# Side-chain swaps in a nanobody against a Lutibacter DUF1573 protein

The target was a DUF1573 domain-containing protein from Lutibacter.

Target sequence: MKKNILFLLAIAFCTLSYSQNNQGILSFESETIDYGNIEQNADGNRYFVLTNTGNQPIIIEKIKSSCGCTVVSKPDKPILPNKTAKIKVNYATNRIGGFSKMITVYSNASEARKVVRIKGIVNSSKKNIASTTIK

Starting nanobody sequence, numbered sequentially along the chain: QVQLQESGGGLVQAGGSLRLSCTYSGQTFSIFAMGWFRQAPGKERETVATIDLKDGSTQYADAVKGRFTISRDNAKDTVYLEMNSLKPEDTAVYYCASFLRSSSGRVTINWGQGTQVTVSS

Modelled complex:
């Protein structure tokens, strides 16, 4: 009875050791992109820069984003160890006001669900010319 | 399921060349990329090169850039690894791998049995 318990504990310990040694690691240069104060309809495109700091290829499986934020492009090829990749996102800057949006990156990396953010403030447009000159 | 068959390994002198081949078969429509990996004795398996099957773009580990070339022949369902200017540190078992994406978007890596490459000084 005691031998069987010791044997089961040994098996569990070995499996834990193996699972920790072979992984891709997603490392973002910044996990939050702050647009700051921008004008209405300003360029809403930004890039999250990431590096695989692990020892196995990373494949981005899908990326989910909130309403108003669109994933324009994501890496569709394996990200090799020590290689860098980009996720291009767009915020709809026609929306006036402050924003804070989450983007969830799903992958085969060690943190399978990685959350990154965009934030900022969109100010009203200064150019609202509605007049037409008639002679 | 996908089956992978590697060939072309062997013994070669330093400075020499080899070409590895990997033929893939079975339910291959879900394969979006192929790759070569290697494992030397007492070391972890490492990536050597990958090739995207849609656009043909390639990626290489720094240690093999400029010496190794991955290529494909879609008519034969085969990928190749041309290895030039071989060094003793390239000695390893080389594995072909296929990267599969399911309809749900989940990715799996399917491995071949490996072929031995030995580079003597």
């Amino acid at each position: 009875m005691k031998k069987n318990i010791l044997f089961l504990l040994a098996i569990a310990f070995c499996t834990l050791s193996y699972s920790q040694n072979n992984q891709g690691i997603l490392s973002f240069e910044s996990e939050t992109i702050d647009y700051g104060n921008i004008e209405q309809n300003a360029d809403g495109n930004r890039y999250f820069v990431l590096t695989n700091t692990g020892n196995q290829p990373i494949i981005i499986e899908k990326i989910k984003s909130s309403c108003g934020c669109t994933v324009v492009s994501k890496p569709d090829k394996p990200i090799l160890p020590n290689k860098t990749a980009k996720i291009k996102v767009n915020y709809a800057t026609n929306r006036i006001g402050g924003f804070s949006k989450m983007i969830t990156v799903y992958s085969n990396a060690s943190e399978a669900r990685k959350v990154v953010r965009i934030k900022g403030i969109v100010n009203s447009s200064k150019k609202n010319i509605a007049s037409t000159t008639i002679k | 399921q996908v089956q992978l068959q590697e060939s072309g390994g062997g013994l070669v002198q330093a400075g020499g060349s080899l070409r590895l081949s990997c033929t893939y078969s079975g339910q291959t429509f879900s394969i979006f990329a192929m790759g070569w990996f290697r494992q030397a004795p007492g070391k972890e398996r490492e990536t050597v090169a990958t090739i995207d099957l849609k656009d043909g773009s390639t990626q290489y580990a720094d240690a093999v850039k400029g010496r190794f070339t991955i290529s494909r022949d879609n008519a034969k369902d085969t990928v190749y690894l041309e290895m030039n200017s071989l060094k003793p540190e390239d000695t390893a078992v080389y594995y072909c791998a296929s990267f599969l994406r399911s309809s749900s978007g989940r990715v799996t890596i399917n491995w071949g049995q490996g072929t031995q490459v030995t580079v003597s000084s």

All structures and effects on binding described here were computed, not measured.

## R106V

The first swap was R106V, in the binder's CDR3, and predicted binding was essentially unchanged. Arginine had only grazed target E61, and valine did the same. Their opposite charges had apparently made little difference to the arginine and glutamate, which formed no salt bridge. The starting design remained the current lead.

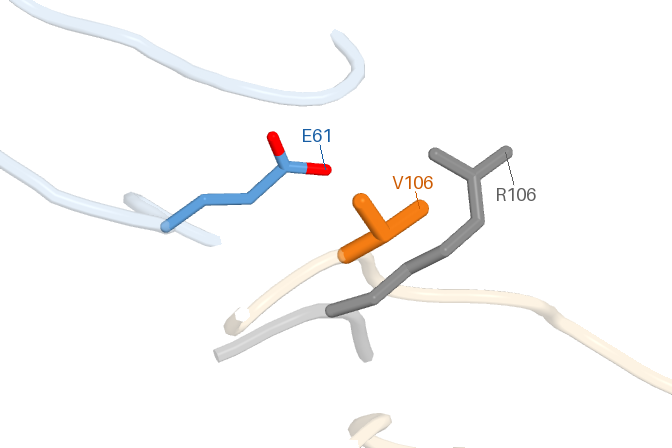
R106V beside target E61, with the old side chain in gray, the new one in orange and the target in blue. These views use one predicted model apiece and draw its polar contacts as dashes; a bond that most other predictions lack is treated as absent in the text.

## D52G

When D52G was introduced into CDR2, predicted binding was impaired. The aspartate had formed a salt bridge with target K77, and the glycine variant could not be placed reliably on the target. Loss of the charge pair was a likely cause, although glycine may also have loosened the loop. D52 was retained.

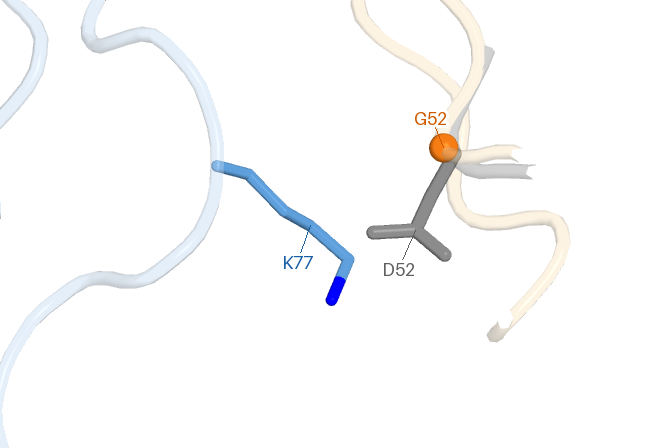
D52G and target K77, with the variant laid onto the earlier design's pose.

## F32P

Carrying F32P in CDR1, the binder was predicted to bind better than the current lead. Phenylalanine had rested against target I59. Proline made no lasting contact, but the neighbouring binder residue I31 now packed against I59 instead. Proline restricts the backbone and may have shaped the loop to present I31 to this hydrophobic spot. The swap was carried forward.

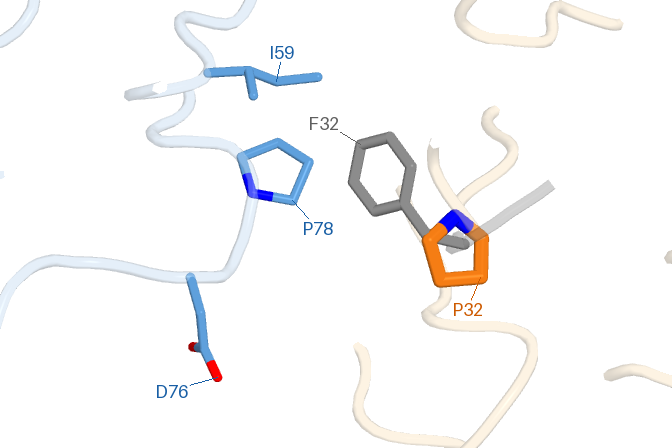
F32P with target I59, D76 and P78.

## Q59F

The binder next received Q59F in CDR2, and the outcome was a large decline in predicted binding. Glutamine had hydrogen-bonded to the backbone of target P78 while lying against target L80. Phenylalanine cannot make that bond, and its rigid ring may have fitted poorly, but no dependable pose emerged to show this. The swap was dropped.

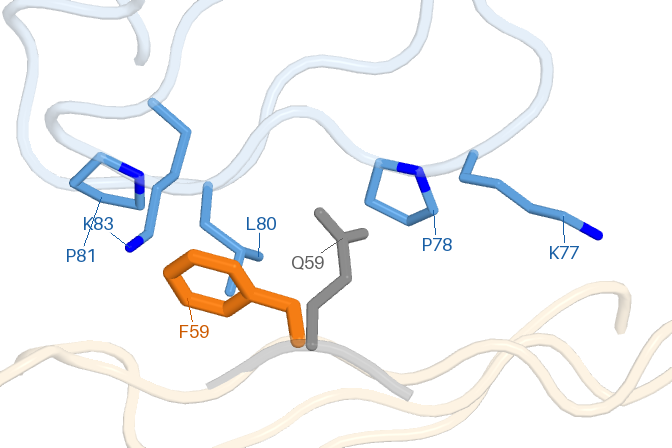
Q59F laid onto the earlier design's pose, with target K77, P78, L80, P81 and K83.

## Q59E

With Q59E at the same position, modelled binding was weaker. Glutamate kept the contact with target L80 and added packing and a salt bridge with target K83, but lost the hydrogen bond to the target's P78 backbone. A charged carboxylate cannot donate a hydrogen bond to a carbonyl and is costly to remove from water, which may have outweighed the new charge pair. Glutamine stayed.

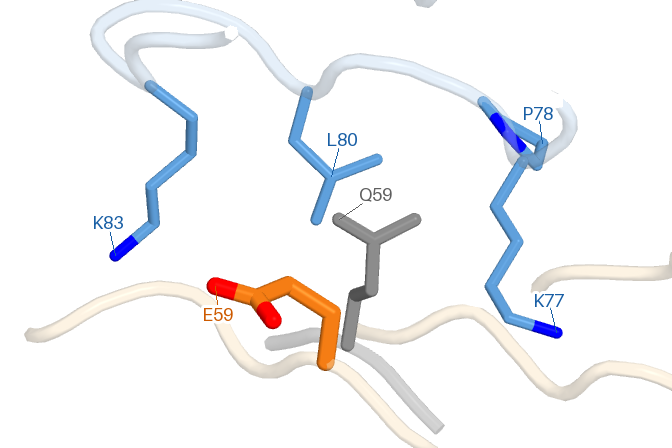
Q59E with target K77, P78, L80 and K83.

## Q59Y

The Q59Y variant was predicted to bind far worse than the current lead and was set aside. Glutamine's contacts with target P78 and L80 gave way to an uncertain binding arrangement. Tyrosine can donate a hydrogen bond, yet it fared like phenylalanine, suggesting that the aromatic ring was the difficulty.

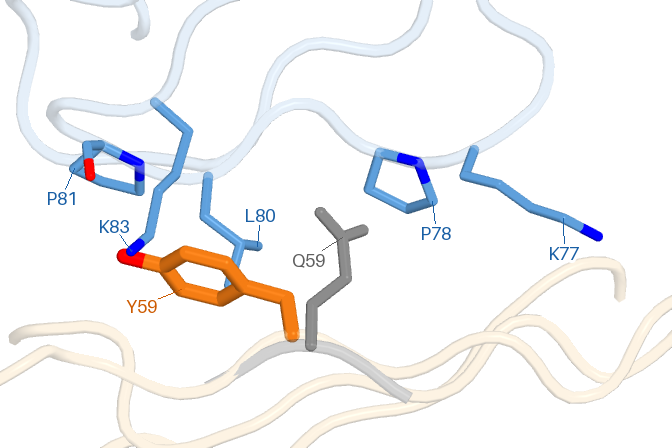
Q59Y laid onto the earlier design's pose, with target K77, P78, L80, P81 and K83.

## F99Y and G105Y

Two CDR3 swaps, F99Y and G105Y, were made together, and predicted binding stayed about level. The binder adopted a different pose. F99 had packed against target P57, I59 and P78, whereas Y99 reached only P57. G105 had merely brushed target E61, whereas Y105 lay against target I59, E61 and N108 and made a backbone hydrogen bond to N108. Gains at one position may have offset losses at the other. Neither swap was kept.

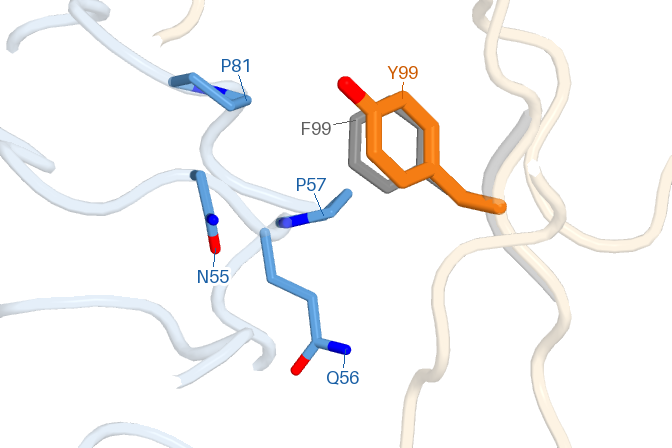
F99Y with target N55, Q56, P57 and P81, the old binder laid onto the new pose.

## I31Y and R106M

Introducing I31Y in CDR1 with R106M in CDR3 impaired predicted binding. Y31 preserved the contact with target I59, extended to target D76, K77 and P78, and hydrogen-bonded to the backbones of D76 and K77. M106 settled against target A112, where arginine had only skimmed target E61, S107 and A112, and binder R101 gained a contact with E61. These added contacts did not explain the decline. The pair was discarded.

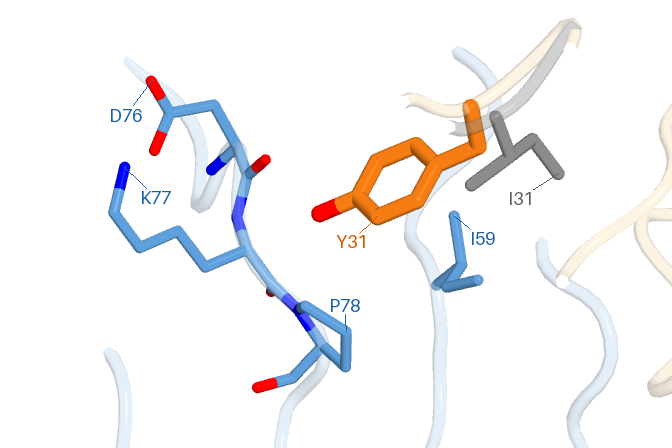
I31Y with target I59, D76, K77 and P78.

## A33R

Bearing A33R in CDR1, the binder was expected to bind worse than the current lead. Arginine packed against target P78 as alanine had, but binder D52 and D55 both lost their salt bridges to target K77. A long, positive side chain so near that lysine may have repelled it or competed for the aspartates. The swap was not adopted.

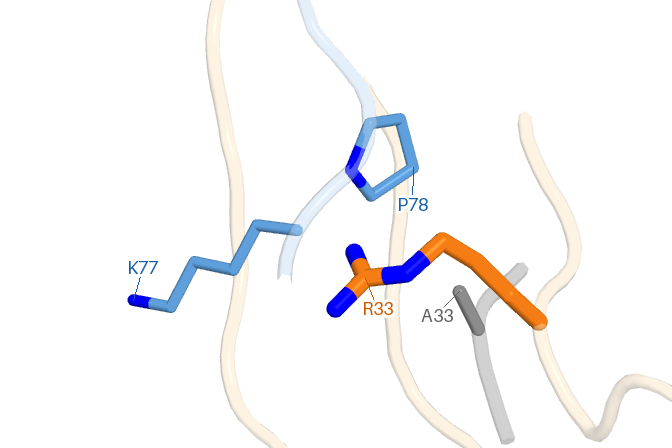
A33R with target K77 and P78.

## F99W and R106N

CDR3 was given F99W and R106N, and predicted binding fell steeply. F99 had covered target P57, I59 and P78, while R106 had made only glancing contacts. The variant had no trustworthy pose and was abandoned. Tryptophan may have been too large for the hydrophobic patch, but its effect could not be separated from that of the asparagine.

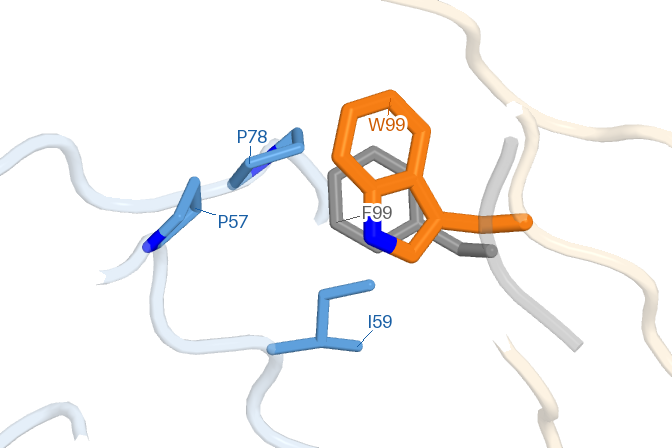
F99W laid onto the earlier design's pose, with target P57, I59 and P78.

## A33I

When A33I was introduced, predicted binding improved. Both alanine and isoleucine packed against target P78, so the gain involved no new partner. The larger, branched side chain probably covered the proline ring more fully, without bringing a positive charge near target K77 as arginine had. A33I joined F32P in the current lead.

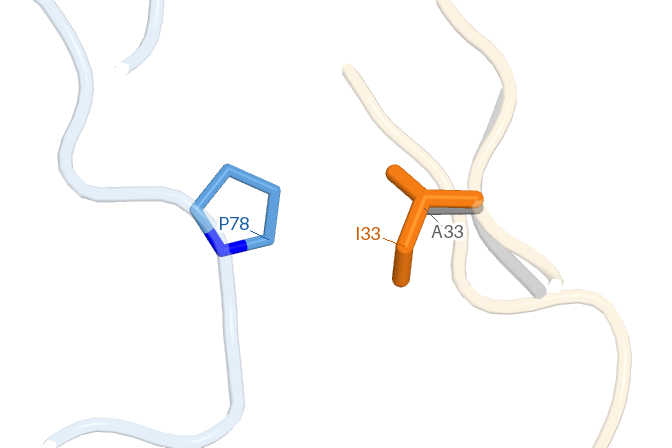
A33I with target P78.

## T58A and I109D

With T58A in CDR2 and I109D in CDR3, the binder was predicted to bind better than the current lead. Position 58 had no persistent target contact before or after, and D109 gave up the packing that isoleucine had made against target Q56.

The new contacts arose elsewhere. Binder I33 reached target I59, and framework residue R45 packed against target N22 and formed a backbone hydrogen bond to target N55, while binder E44 lost its own bond to N55. This suggested an indirect effect on how the binder sat, for which neither swap could be credited alone. Both were carried forward.

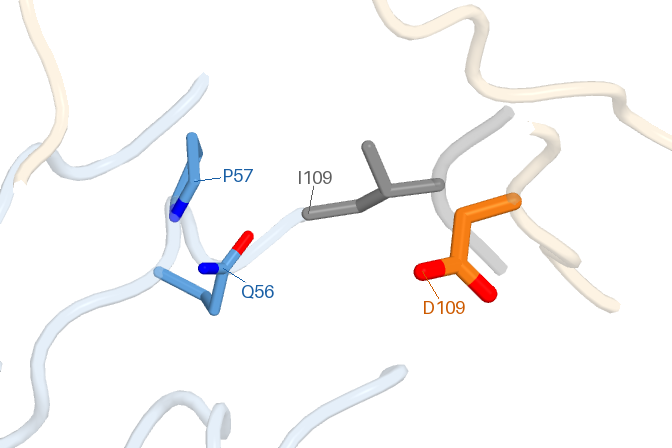
I109D with target Q56 and P57.

## Q59L

The swap Q59L was made in CDR2, with no appreciable change in modelled binding. Leucine lost the hydrogen bond to the backbone of target P78 but packed against both that proline and target L80. Hydrophobic contact from a side chain of similar size could apparently stand in for the bond, as neither glutamate nor the aromatics had managed in an earlier lead. The current lead kept Q59.

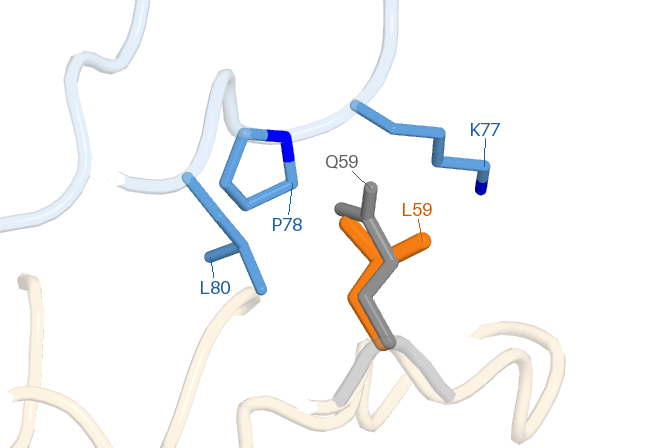
Q59L with target K77, P78 and L80.

## D55Q and G105D

Once D55Q in CDR2 and G105D in CDR3 were introduced, predicted binding was severely impaired. The salt bridge from D55 to target K77 disappeared, and glutamine found no stable partner. D105 lightly touched target E61 and K62, bringing a negative charge near the glutamate that glycine had brushed. In the binder's framework, R45 and T47 lost their hydrogen bonds to target N55, and T47 also came away from target P57. Either change of charge could have contributed, and both were rejected.

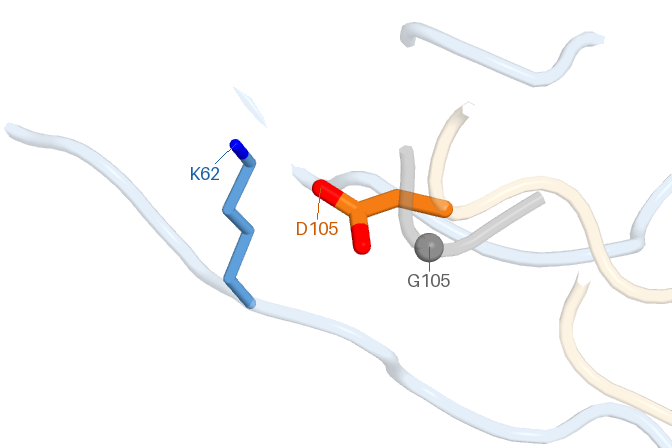
G105D with target K62, the old binder laid onto the new pose.

## R106P

Carrying R106P, the binder was predicted to bind far worse than the current lead. Arginine had scarcely touched target E61, yet the proline variant could not be positioned with confidence. Since valine had been tolerated earlier, the likelier cause was proline's constraint on the backbone, just beside the point where binder V107 hydrogen-bonded to E61. R106 was retained.

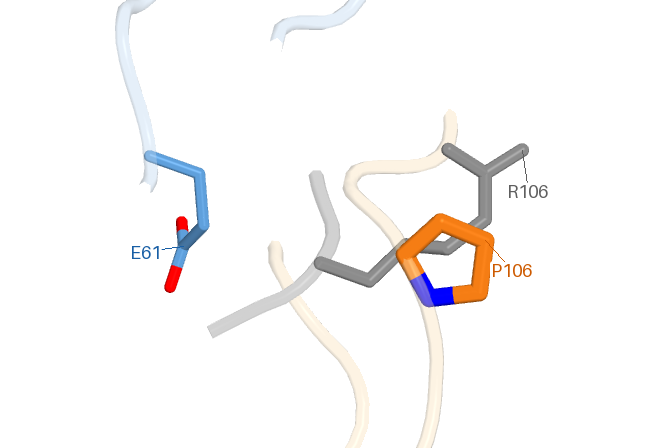
R106P with target E61.

## S57D and V107L

The binder received S57D in CDR2 and V107L in CDR3, and the result was a large drop in computed binding. D57 replaced serine's hydrogen bond to target K77 with packing and a salt bridge. L107 still lay against target I59, E61 and N108 but lacked valine's backbone hydrogen bond to E61. Binder R45 also lost its bond to target N55, and binder T50 its contact with target L80.

The longer leucine may have displaced CDR3, or a third aspartate around K77 may have shifted CDR2. The added salt bridge did not compensate, and neither swap was kept.

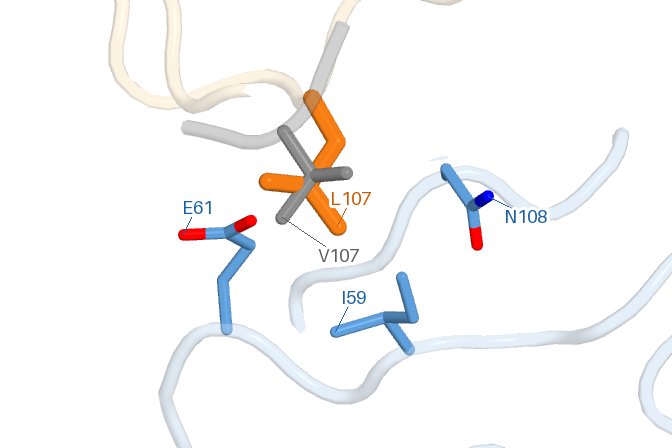
V107L with target I59, E61 and N108.

## I33G and S57R

When I33G in CDR1 was combined with S57R in CDR2, predicted binding deteriorated sharply. I33 had packed against target I59 and P78, and S57 had hydrogen-bonded to target K77. No reliable pose was found for the variant. Glycine removed a hydrophobic side chain and arginine put a positive charge near the lysine, so either could plausibly have done harm. The current lead was unchanged.

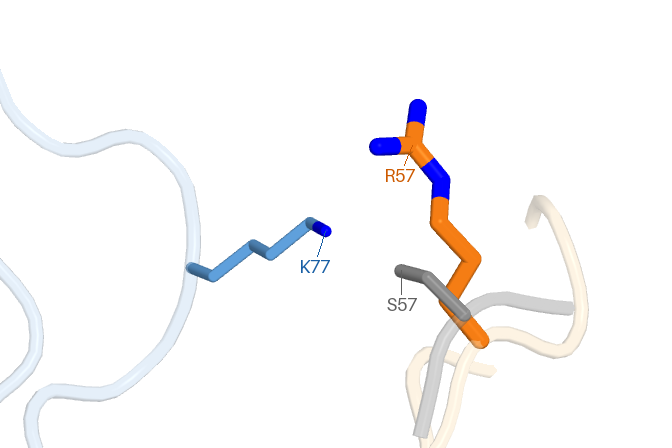
S57R and target K77, with the variant laid onto the earlier design's pose.

## R106Y

The R106Y variant was expected to bind far worse than the current lead. In place of arginine's faint contact with target E61, tyrosine packed against target A112 and R113 and hydrogen-bonded to R113, while binder R101 gained packing and a salt bridge with E61. However, binder R45 lost its contact with target N22, and both R45 and binder T47 lost their hydrogen bonds to target N55. The new CDR3 contacts may have drawn the framework away from more valuable ones. The swap was dropped.

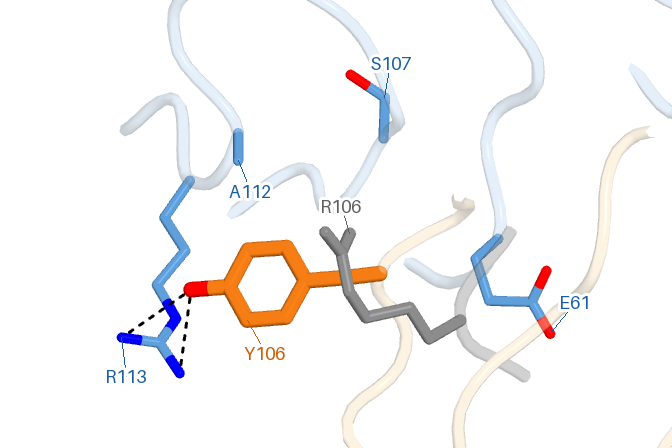
R106Y with target E61, S107, A112 and R113.

## The final design: F32P, A33I, T58A and I109D

The best design overall carried F32P, A33I, T58A and I109D. It was predicted to bind far better than the starting nanobody, and its interface was modelled with confidence.

Final sequence: QVQLQESGGGLVQAGGSLRLSCTYSGQTFSIPIMGWFRQAPGKERETVATIDLKDGSAQYADAVKGRFTISRDNAKDTVYLEMNSLKPEDTAVYYCASFLRSSSGRVTDNWGQGTQVTVSS

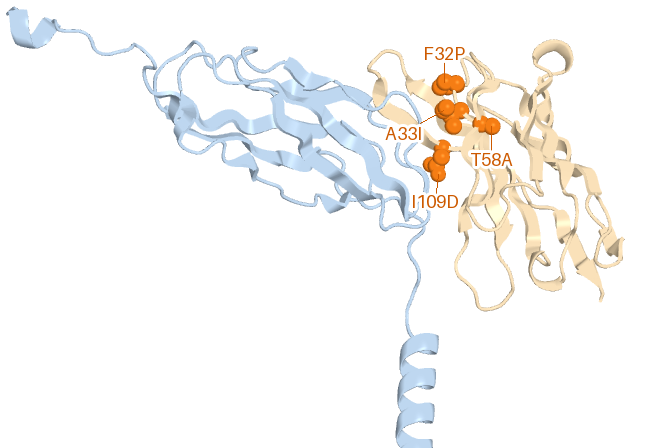
The final complex, with the target in pale blue, the binder in pale orange and the side chains that differ from the start as orange spheres.

## What the target wanted from a binder

The predictions favored moderately sized hydrophobic side chains over target P57, I59, P78 and L80. Binder I33, F37, F99 and V107 supplied much of this cover, helped by T47 and T50. At binder position 33, isoleucine was preferred to alanine, and alanine to arginine. Position 59 accepted glutamine or leucine, but not glutamate, phenylalanine or tyrosine. Proline at 32 and the pairing of A58 with D109 were favored without steady contacts of their own.

Among polar contacts, the favored arrangement surrounded target K77 with binder D52, D55 and S57, and paired binder D62 with target K83. It also included the backbone hydrogen bond from binder V107 to target E61 and the framework bonds from R45 and T47 to target N55.

The predictions argued against removing the aspartates at 52 and 55 or placing arginine near them, although only D52G and A33R were tested alone. They also disfavored proline or tyrosine at binder position 106, despite its marginal contact. Extra contacts were no guarantee of better predicted binding, particularly when they came at the expense of the framework's hold on target N55.